Client: A phenylalanine on one target helix has side chains from two binder helices gathered around it. The target is a nuclear transport factor 2 family protein from an unclassified Neptuniibacter.

Its sequence: MDNWLSEYALALSQLNSENLSELSMHLADEVEFRDPFTHTFTHAEFIQVLDDMFNRLDDVRFDIHSHIQSDHMGVLQWTFYASNKYTGEIKFDGMSQVFADQEGKVTYHCDYWDASALMEKVPLMGRVIGFMRKRMSHQKAQV

My 80-residue starting minibinder: SPDELLTPEEFKELFRELKRAVEEEARRQGFDPEEMRRKLDEAERMVNRFVDDAARRGEELTFGDFMFQAIKVFIYVFAN

Folding the sequences together gives this model.
Amino acid sequence: MDNWLSEYALALSQLNSENLSELSMHLADEVEFRDPFTHTFTHAEFIQVLDDMFNRLDDVRFDIHSHIQSDHMGVLQWTFYASNKYTGEIKFDGMSQVFADQEGKVTYHCDYWDASALMEKVPLMGRVIGFMRKRMSHQKAQV
Amino acid sequence: SPDELLTPEEFKELFRELKRAVEEEARRQGFDPEEMRRKLDEAERMVNRFVDDAARRGEELTFGDFMFQAIKVFIYVFAN
């Protein structure tokens, strides 16, 4: 019971496009997942997010550096790696808050990472941000 | 402000303006025109679906929602 986080961390560190069902064994049916851009409420949705990630990115890996468990809450510290032809190499650090139920099944998983680290790798994102910033400047009082 | 309300039509039109601006920049940077058009059209379809779904639920849309959705769809079509 007390090592559910270690087992989950190991599953995440070994994750690939062919073993998503093994991660499923660690998840409650109604697991809630969040990150800066995504919010899902079911096991099937979370697995689909991961499947989409592995289908669209190359060399995806989570290096889990450490974890701390306090009863049914856990924290993971990791580095994410990936690549594709548009972004080049993607690398950023992050942390996850994770909750588990009495059986050690994960019920909540929230990833915290600096979204700007991914955004700066996306082609033309500077133009997108500039467009939005220009509109915000016209709406605000001038300094 | 991020709290400014946008009608569904205003939201979609604002995204078309963004799409045109990005397409112009893509040409200047030498991106393949046909590949770029496909990606931008996909992004627009994603935004239009988001807007239509929100309208069906009677949800208000803000400029904050626009900024978030624009970033999200661009990440999706280029980083995926």
């Amino acid at each position: 019971m007390d090592n559910w986080l270690s087992e989950y961390a190991l599953a995440l560190s070994q994750l690939n496009s062919e073993n998503l069902s093994e991660l499923s064994m660690h998840l409650a049916d109604e697991v809630e997942f969040r990150d800066p851009f995504t919010h899902t409420f079911t096991h099937a949705e979370f697995i689909q997010v991961l499947d989409d990630m592995f289908n669209r990115l190359d060399d995806v890996r989570f290096d889990i550096h450490s974890h701390i468990q306090s009863d049914h809450m856990g924290v993971l510290q990791w580095t994410f790696y990936a690549s594709n032809k548009y972004t080049g190499e993607i690398k950023f650090d992050g942390m996850s808050q994770v909750f588990a139920d009495q059986e050690g099944k994960v019920t909540y998983h929230c990833d915290y990472w600096d979204a700007s680290a991914l955004m700066e790798k996306v082609p033309l994102m500077g133009r997108v941000i500039g467009f939005m910033r220009k509109r915000m400047s016209h709406q605000k009082a001038q300094v | 402000s991020p709290d400014e309300l946008l009608t569904p039509e205003e939201f979609k039109e604002l995204f078309r303006e963004l799409k045109r601006a990005v397409e112009e920049e893509a040409r200047r940077q030498g991106f393949d025109p046909e590949e770029m058009r496909r990606k931008l059209d996909e992004a627009e379809r994603m935004v239009n679906r988001f807007v239509d779904d929100a309208a069906r639920r009677g949800e208000e849309l803000t400029f904050g929602d626009f900024m978030f959705q624009a970033i999200k769809v661009f990440i999706y079509v280029f980083a995926n």

Consultant: That is target F131, in a largely hydrophobic stretch from L118 to M136. Every structure and outcome here is a computed prediction, untested by experiment. We compare each candidate with the incumbent, the best design so far.

Client: Is the E17I, E35F, Y76Q candidate a weaker or stronger partner?

Consultant: Much weaker, it is predicted, with no reliable pose. Originally, binder E17 touches target F131, binder E35 pairs with target K85, and binder Y76 hydrogen-bonds to target D52. Losing those polar links may contribute.

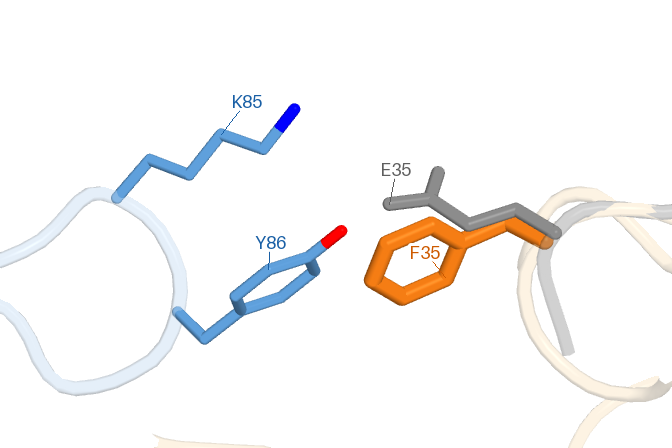
E35F on the earlier pose near target K85 and Y86, with the old side chain gray, the new orange and target residues blue. In every panel, a dashed line is a polar contact in that particular model; the text counts only contacts that most of the models share.

Client: Is the binder worse after F31E, K39W and Y76Q?

Consultant: Yes, predicted binding is far worse. Binder W39 hydrogen-bonds to target Y86, but F31E gives up target P123 and L124, and Y76Q gives up target D52 and R56. A carboxylate probably suits that proline and leucine poorly.

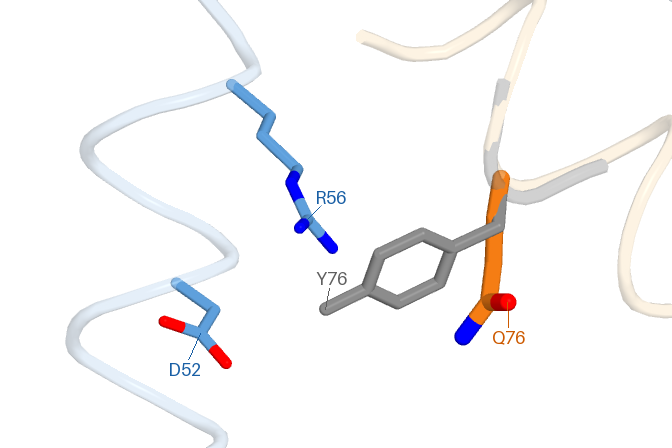
Y76Q beside target D52 and R56.

Client: Does it attach better with L18I and F31L?

Consultant: No, it is expected to attach far less well, and its placement is uncertain. Binder L18 normally meets target V128 and F131. Both mutations stay hydrophobic, so shape may matter.

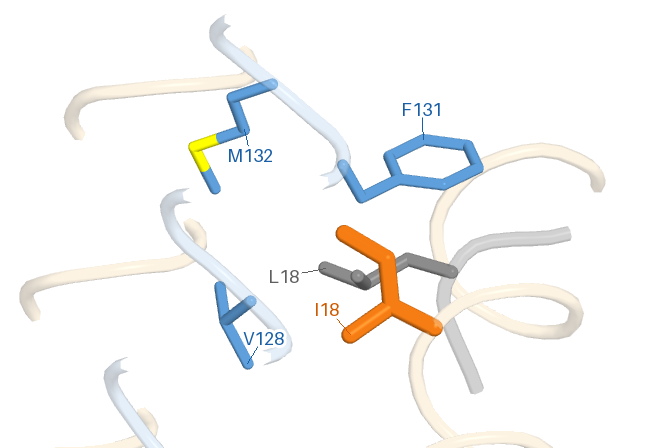
L18I beside target V128, F131 and M132.

Client: Do K39R, F63H and A79W make a poorer binder?

Consultant: Yes, far poorer in the prediction, without a dependable pose. Histidine may serve target M132, R135 and M136 less well than binder F63, or tryptophan may overfill the space around binder A79.

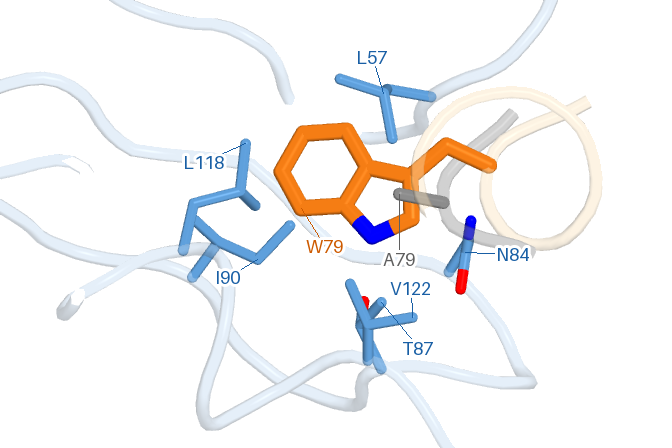
A79W on the earlier pose, near target L57, N84, L118 and V122.

Client: Would L14A with N80V raise or lower binding?

Consultant: Lower it sharply, the prediction says. Binder L14 rests against target F131 and R135, and binder N80 against target R56. Alanine probably covers too little surface, though the new contacts are uncertain.

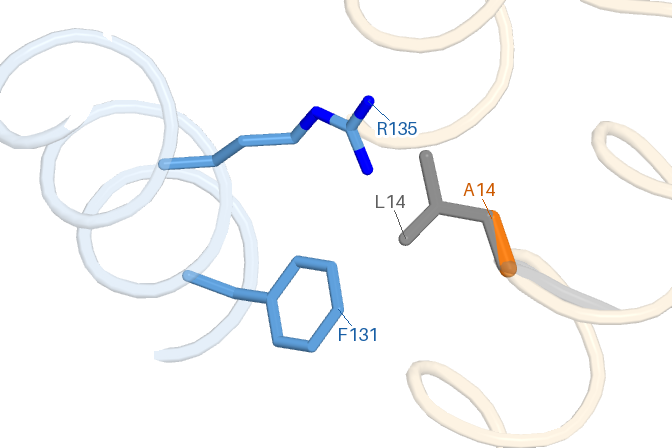
L14A on the earlier pose, near target F131 and R135.

Client: Does the E4R, F74M candidate bind more tightly?

Consultant: No, computed binding is weaker. Binder M74 keeps contact with target V128, but E4R removes a salt bridge to target R135, which pairs with binder E17 instead. Either the charge reversal or the missing ring could be responsible.

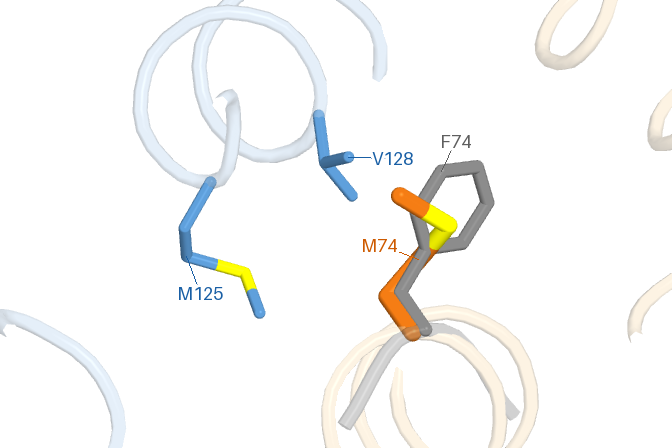
F74M beside target M125 and V128.

Client: Is it a weaker or stronger partner with V22E and I75N?

Consultant: Much weaker, as modelled, with no convincing placement. Binder V22 touches target L124, while binder I75 meets target F37 and L118. Polar replacements would probably shed water there with little compensation.

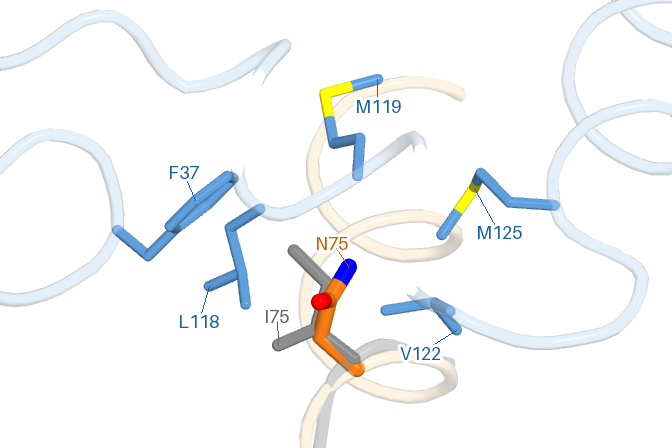
I75N on the earlier pose, near target F37, L118 and M125.

Client: Is it worse than the incumbent after S1H, L18I and F68L?

Consultant: Yes, it is predicted to bind worse. Binder I18 retains target V128 and F131, but S1H loses a backbone hydrogen bond to target Q139, and binder L68 only grazes target F37. The salt bridge to target K85 also goes, so the cause is unclear.

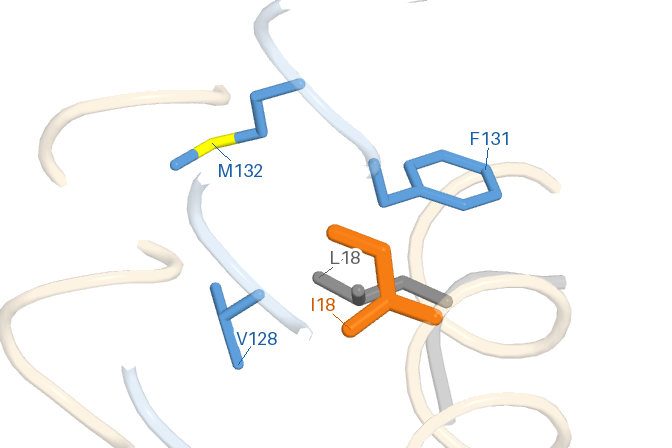
L18I with target V128, F131 and M132.

Client: Can you say whether M36Y with A70Y attaches better?

Consultant: It is expected to attach far less well. Binder Y70 reaches target V122, M125 and V128, but the binder shifts, and its positions 26 and 36 lose target L124. The added bulk may force that rearrangement.

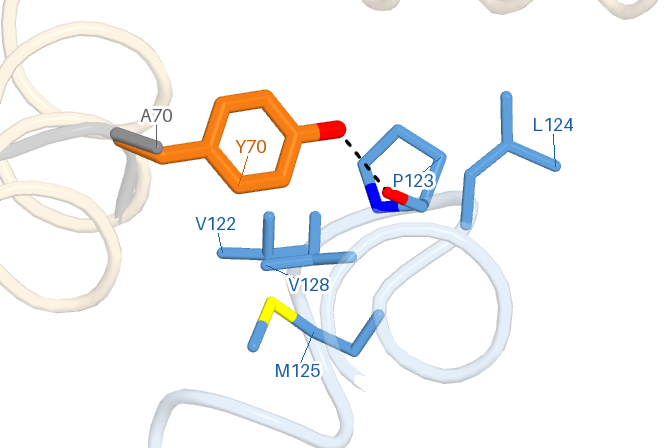
A70Y near target V122 through M125 and V128, with the old binder laid onto the new pose.

Client: Is the L6E, E35N candidate a poorer binder?

Consultant: Yes, far poorer by prediction, and no trustworthy pose emerges. Binder L6 hardly reaches target R135, whereas binder E35 bonds with target K85 and Y86. Shorter, neutral asparagine cannot keep the salt bridge, which may contribute.

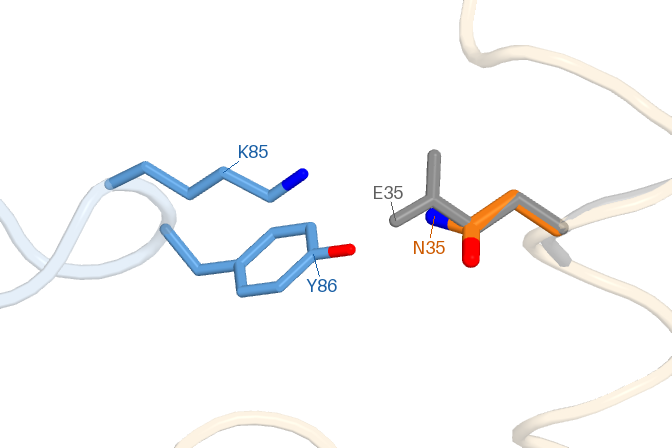
E35N on the earlier pose, near target K85 and Y86.

Client: Should I71F with F78L raise or lower binding?

Consultant: The prediction lowers it greatly. I71F trades target F37 for V128, F78L loses target Y86, and binder F68 also leaves target F37. Packing against those two rings seems sensitive to side-chain shape.

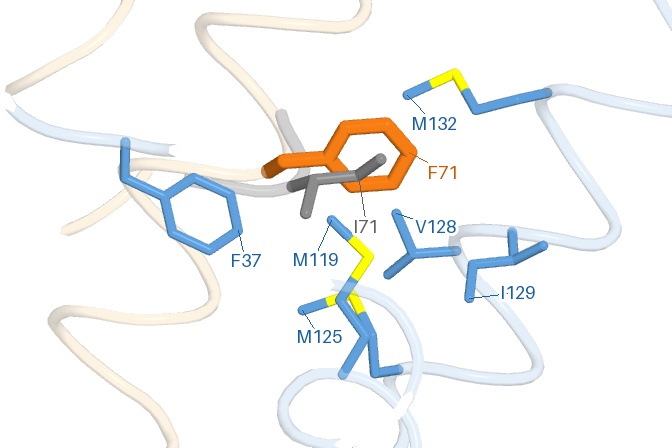
I71F among target F37, M119, M125, V128, I129 and M132.

Client: Is binding tighter with F31M, K39I and F78M?

Consultant: No, modelled binding is weaker. Binder M31 misses target P123, while binder I39 and M78 largely let go of target Y86. Binder F74 gains contacts, but flexible methionines may be poor substitutes for the rings.

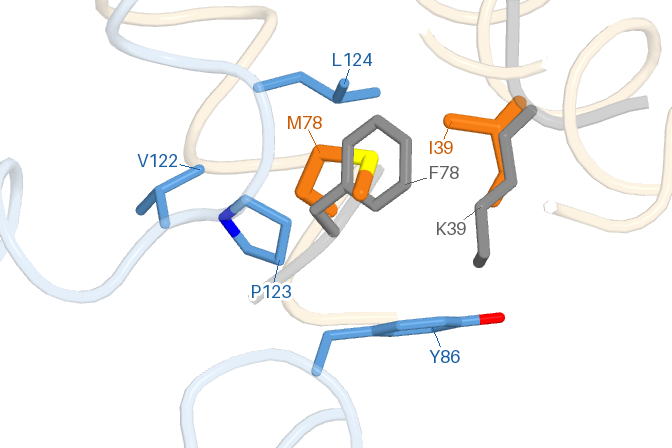
F78M and K39I near target Y86, V122, P123 and L124.

Client: Do E35I and F68V give a weaker or stronger partner?

Consultant: A much weaker one, as computed. E35I loses the bonds to target K85 and Y86, and binder V68 has no lasting contact with target F37. Binder F78 also leaves target Y86, so the hold on both loops probably loosens.

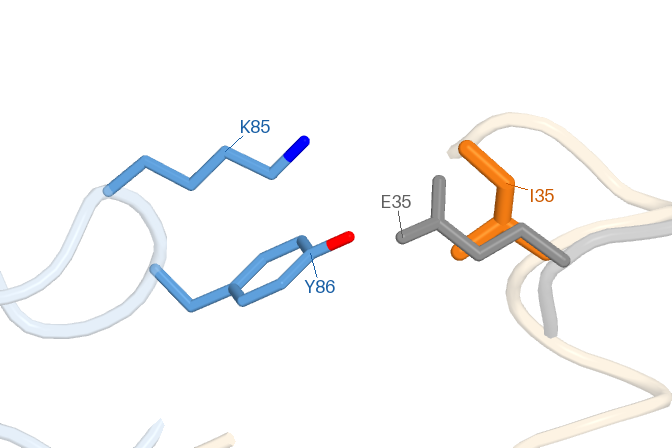
E35I beside target K85 and Y86.

Client: Is the binder worse after K39I and A79L?

Consultant: No, it is predicted to bind better, and becomes the incumbent. Binder I39 keeps contact with target Y86. Where alanine only brushed the surface, binder L79 nestles against target L57 and L118, with a backbone hydrogen bond to target N84. Filling that hydrophobic space plausibly helps, but neither mutation is tried alone.

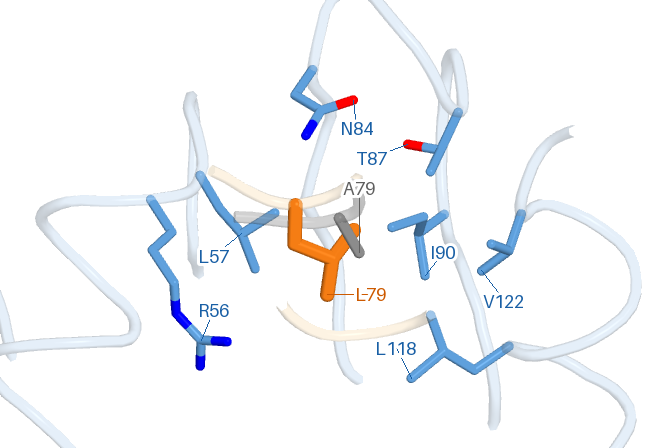
A79L among target R56, L57, N84 and L118.

Client: Does that incumbent attach better with V22A, L79P and R56E, at the binder's own R56?

Consultant: No, predicted attachment is far poorer, with no settled pose. Binder R56 has no regular target partner, but V22A trims a side chain touching target L124. Proline removes the new leucine and may distort the helix end.

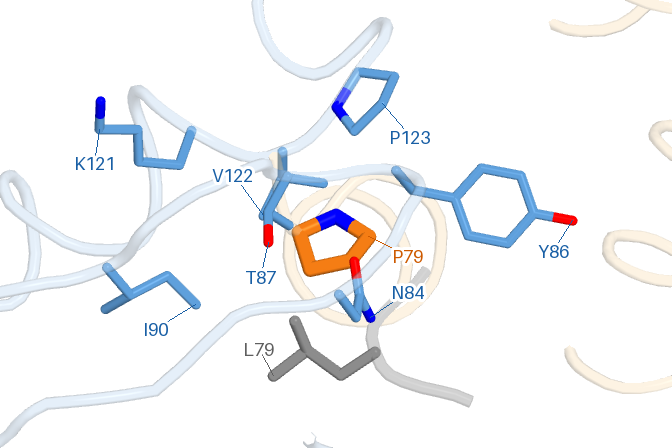
L79P on the earlier pose, near target N84, Y86, T87 and V122.

Client: Is the R49Q, Y76D, V77A candidate poorer than the incumbent?

Consultant: No, it is a better binder by prediction, and all three mutations are kept. Binder Y76 leans on target R56, whereas binder D76 forms a salt bridge with it. Binder positions 49 and 77 make no lasting target contact before or after. Binder F74 gains target V122, L124 and M125, while binder K72 loses its hydrogen bond to the target F37 backbone. Charge pairing, repacking or both could explain the gain.

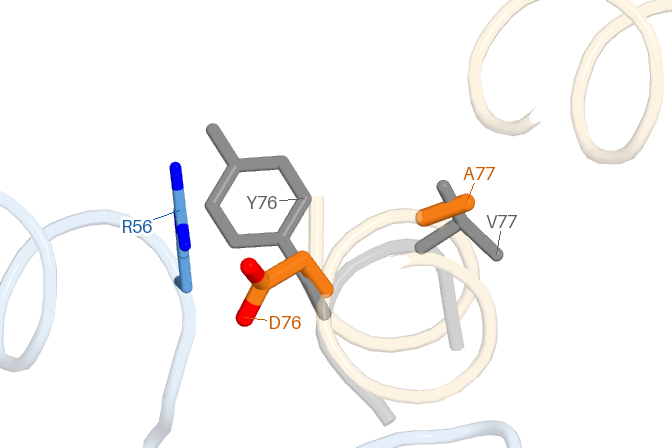
Y76D and V77A with target R56.

Client: Which design is best overall?

Consultant: That one, carrying K39I, R49Q, Y76D, V77A and A79L. It is predicted to bind far better than the start, with a confidently modelled interface.

Its sequence: SPDELLTPEEFKELFRELKRAVEEEARRQGFDPEEMRRILDEAERMVNQFVDDAARRGEELTFGDFMFQAIKVFIDAFLN

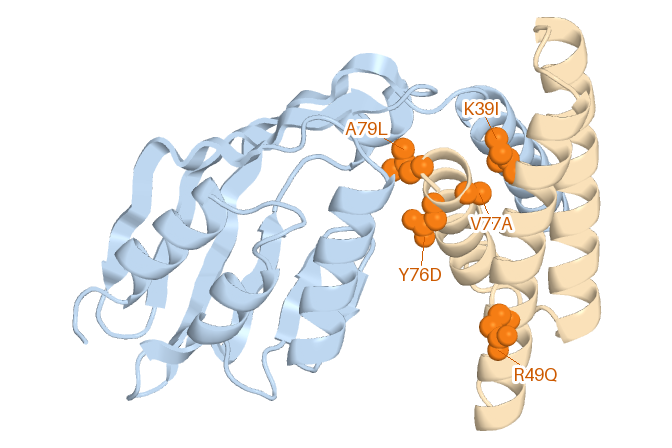
The final complex, with the target pale blue, the binder pale orange and side chains that differ from the start as orange spheres.

Client: What does this target want from a binder?

Consultant: The predictions favor a closely fitted hydrophobic face. Binder F63, M67, I71, F74 and I75 cover the target stretch from L118 to M136, supported by binder L14 and L18 at target F131 and binder V22 at target L124. They favor keeping phenylalanines at binder 31, 68 and 78, against target P123, F37 and Y86 respectively.

Around that face, they favor acids at binder 4, 35 and 76, opposite target R135, K85 and R56, and leucine at binder 79 together with isoleucine at 39. They disfavor polar residues on the hydrophobic face, loss of those salt bridges, and large rings added at binder 36, 70, 71 or 79. Every candidate combines mutations, so each single-position preference remains an inference.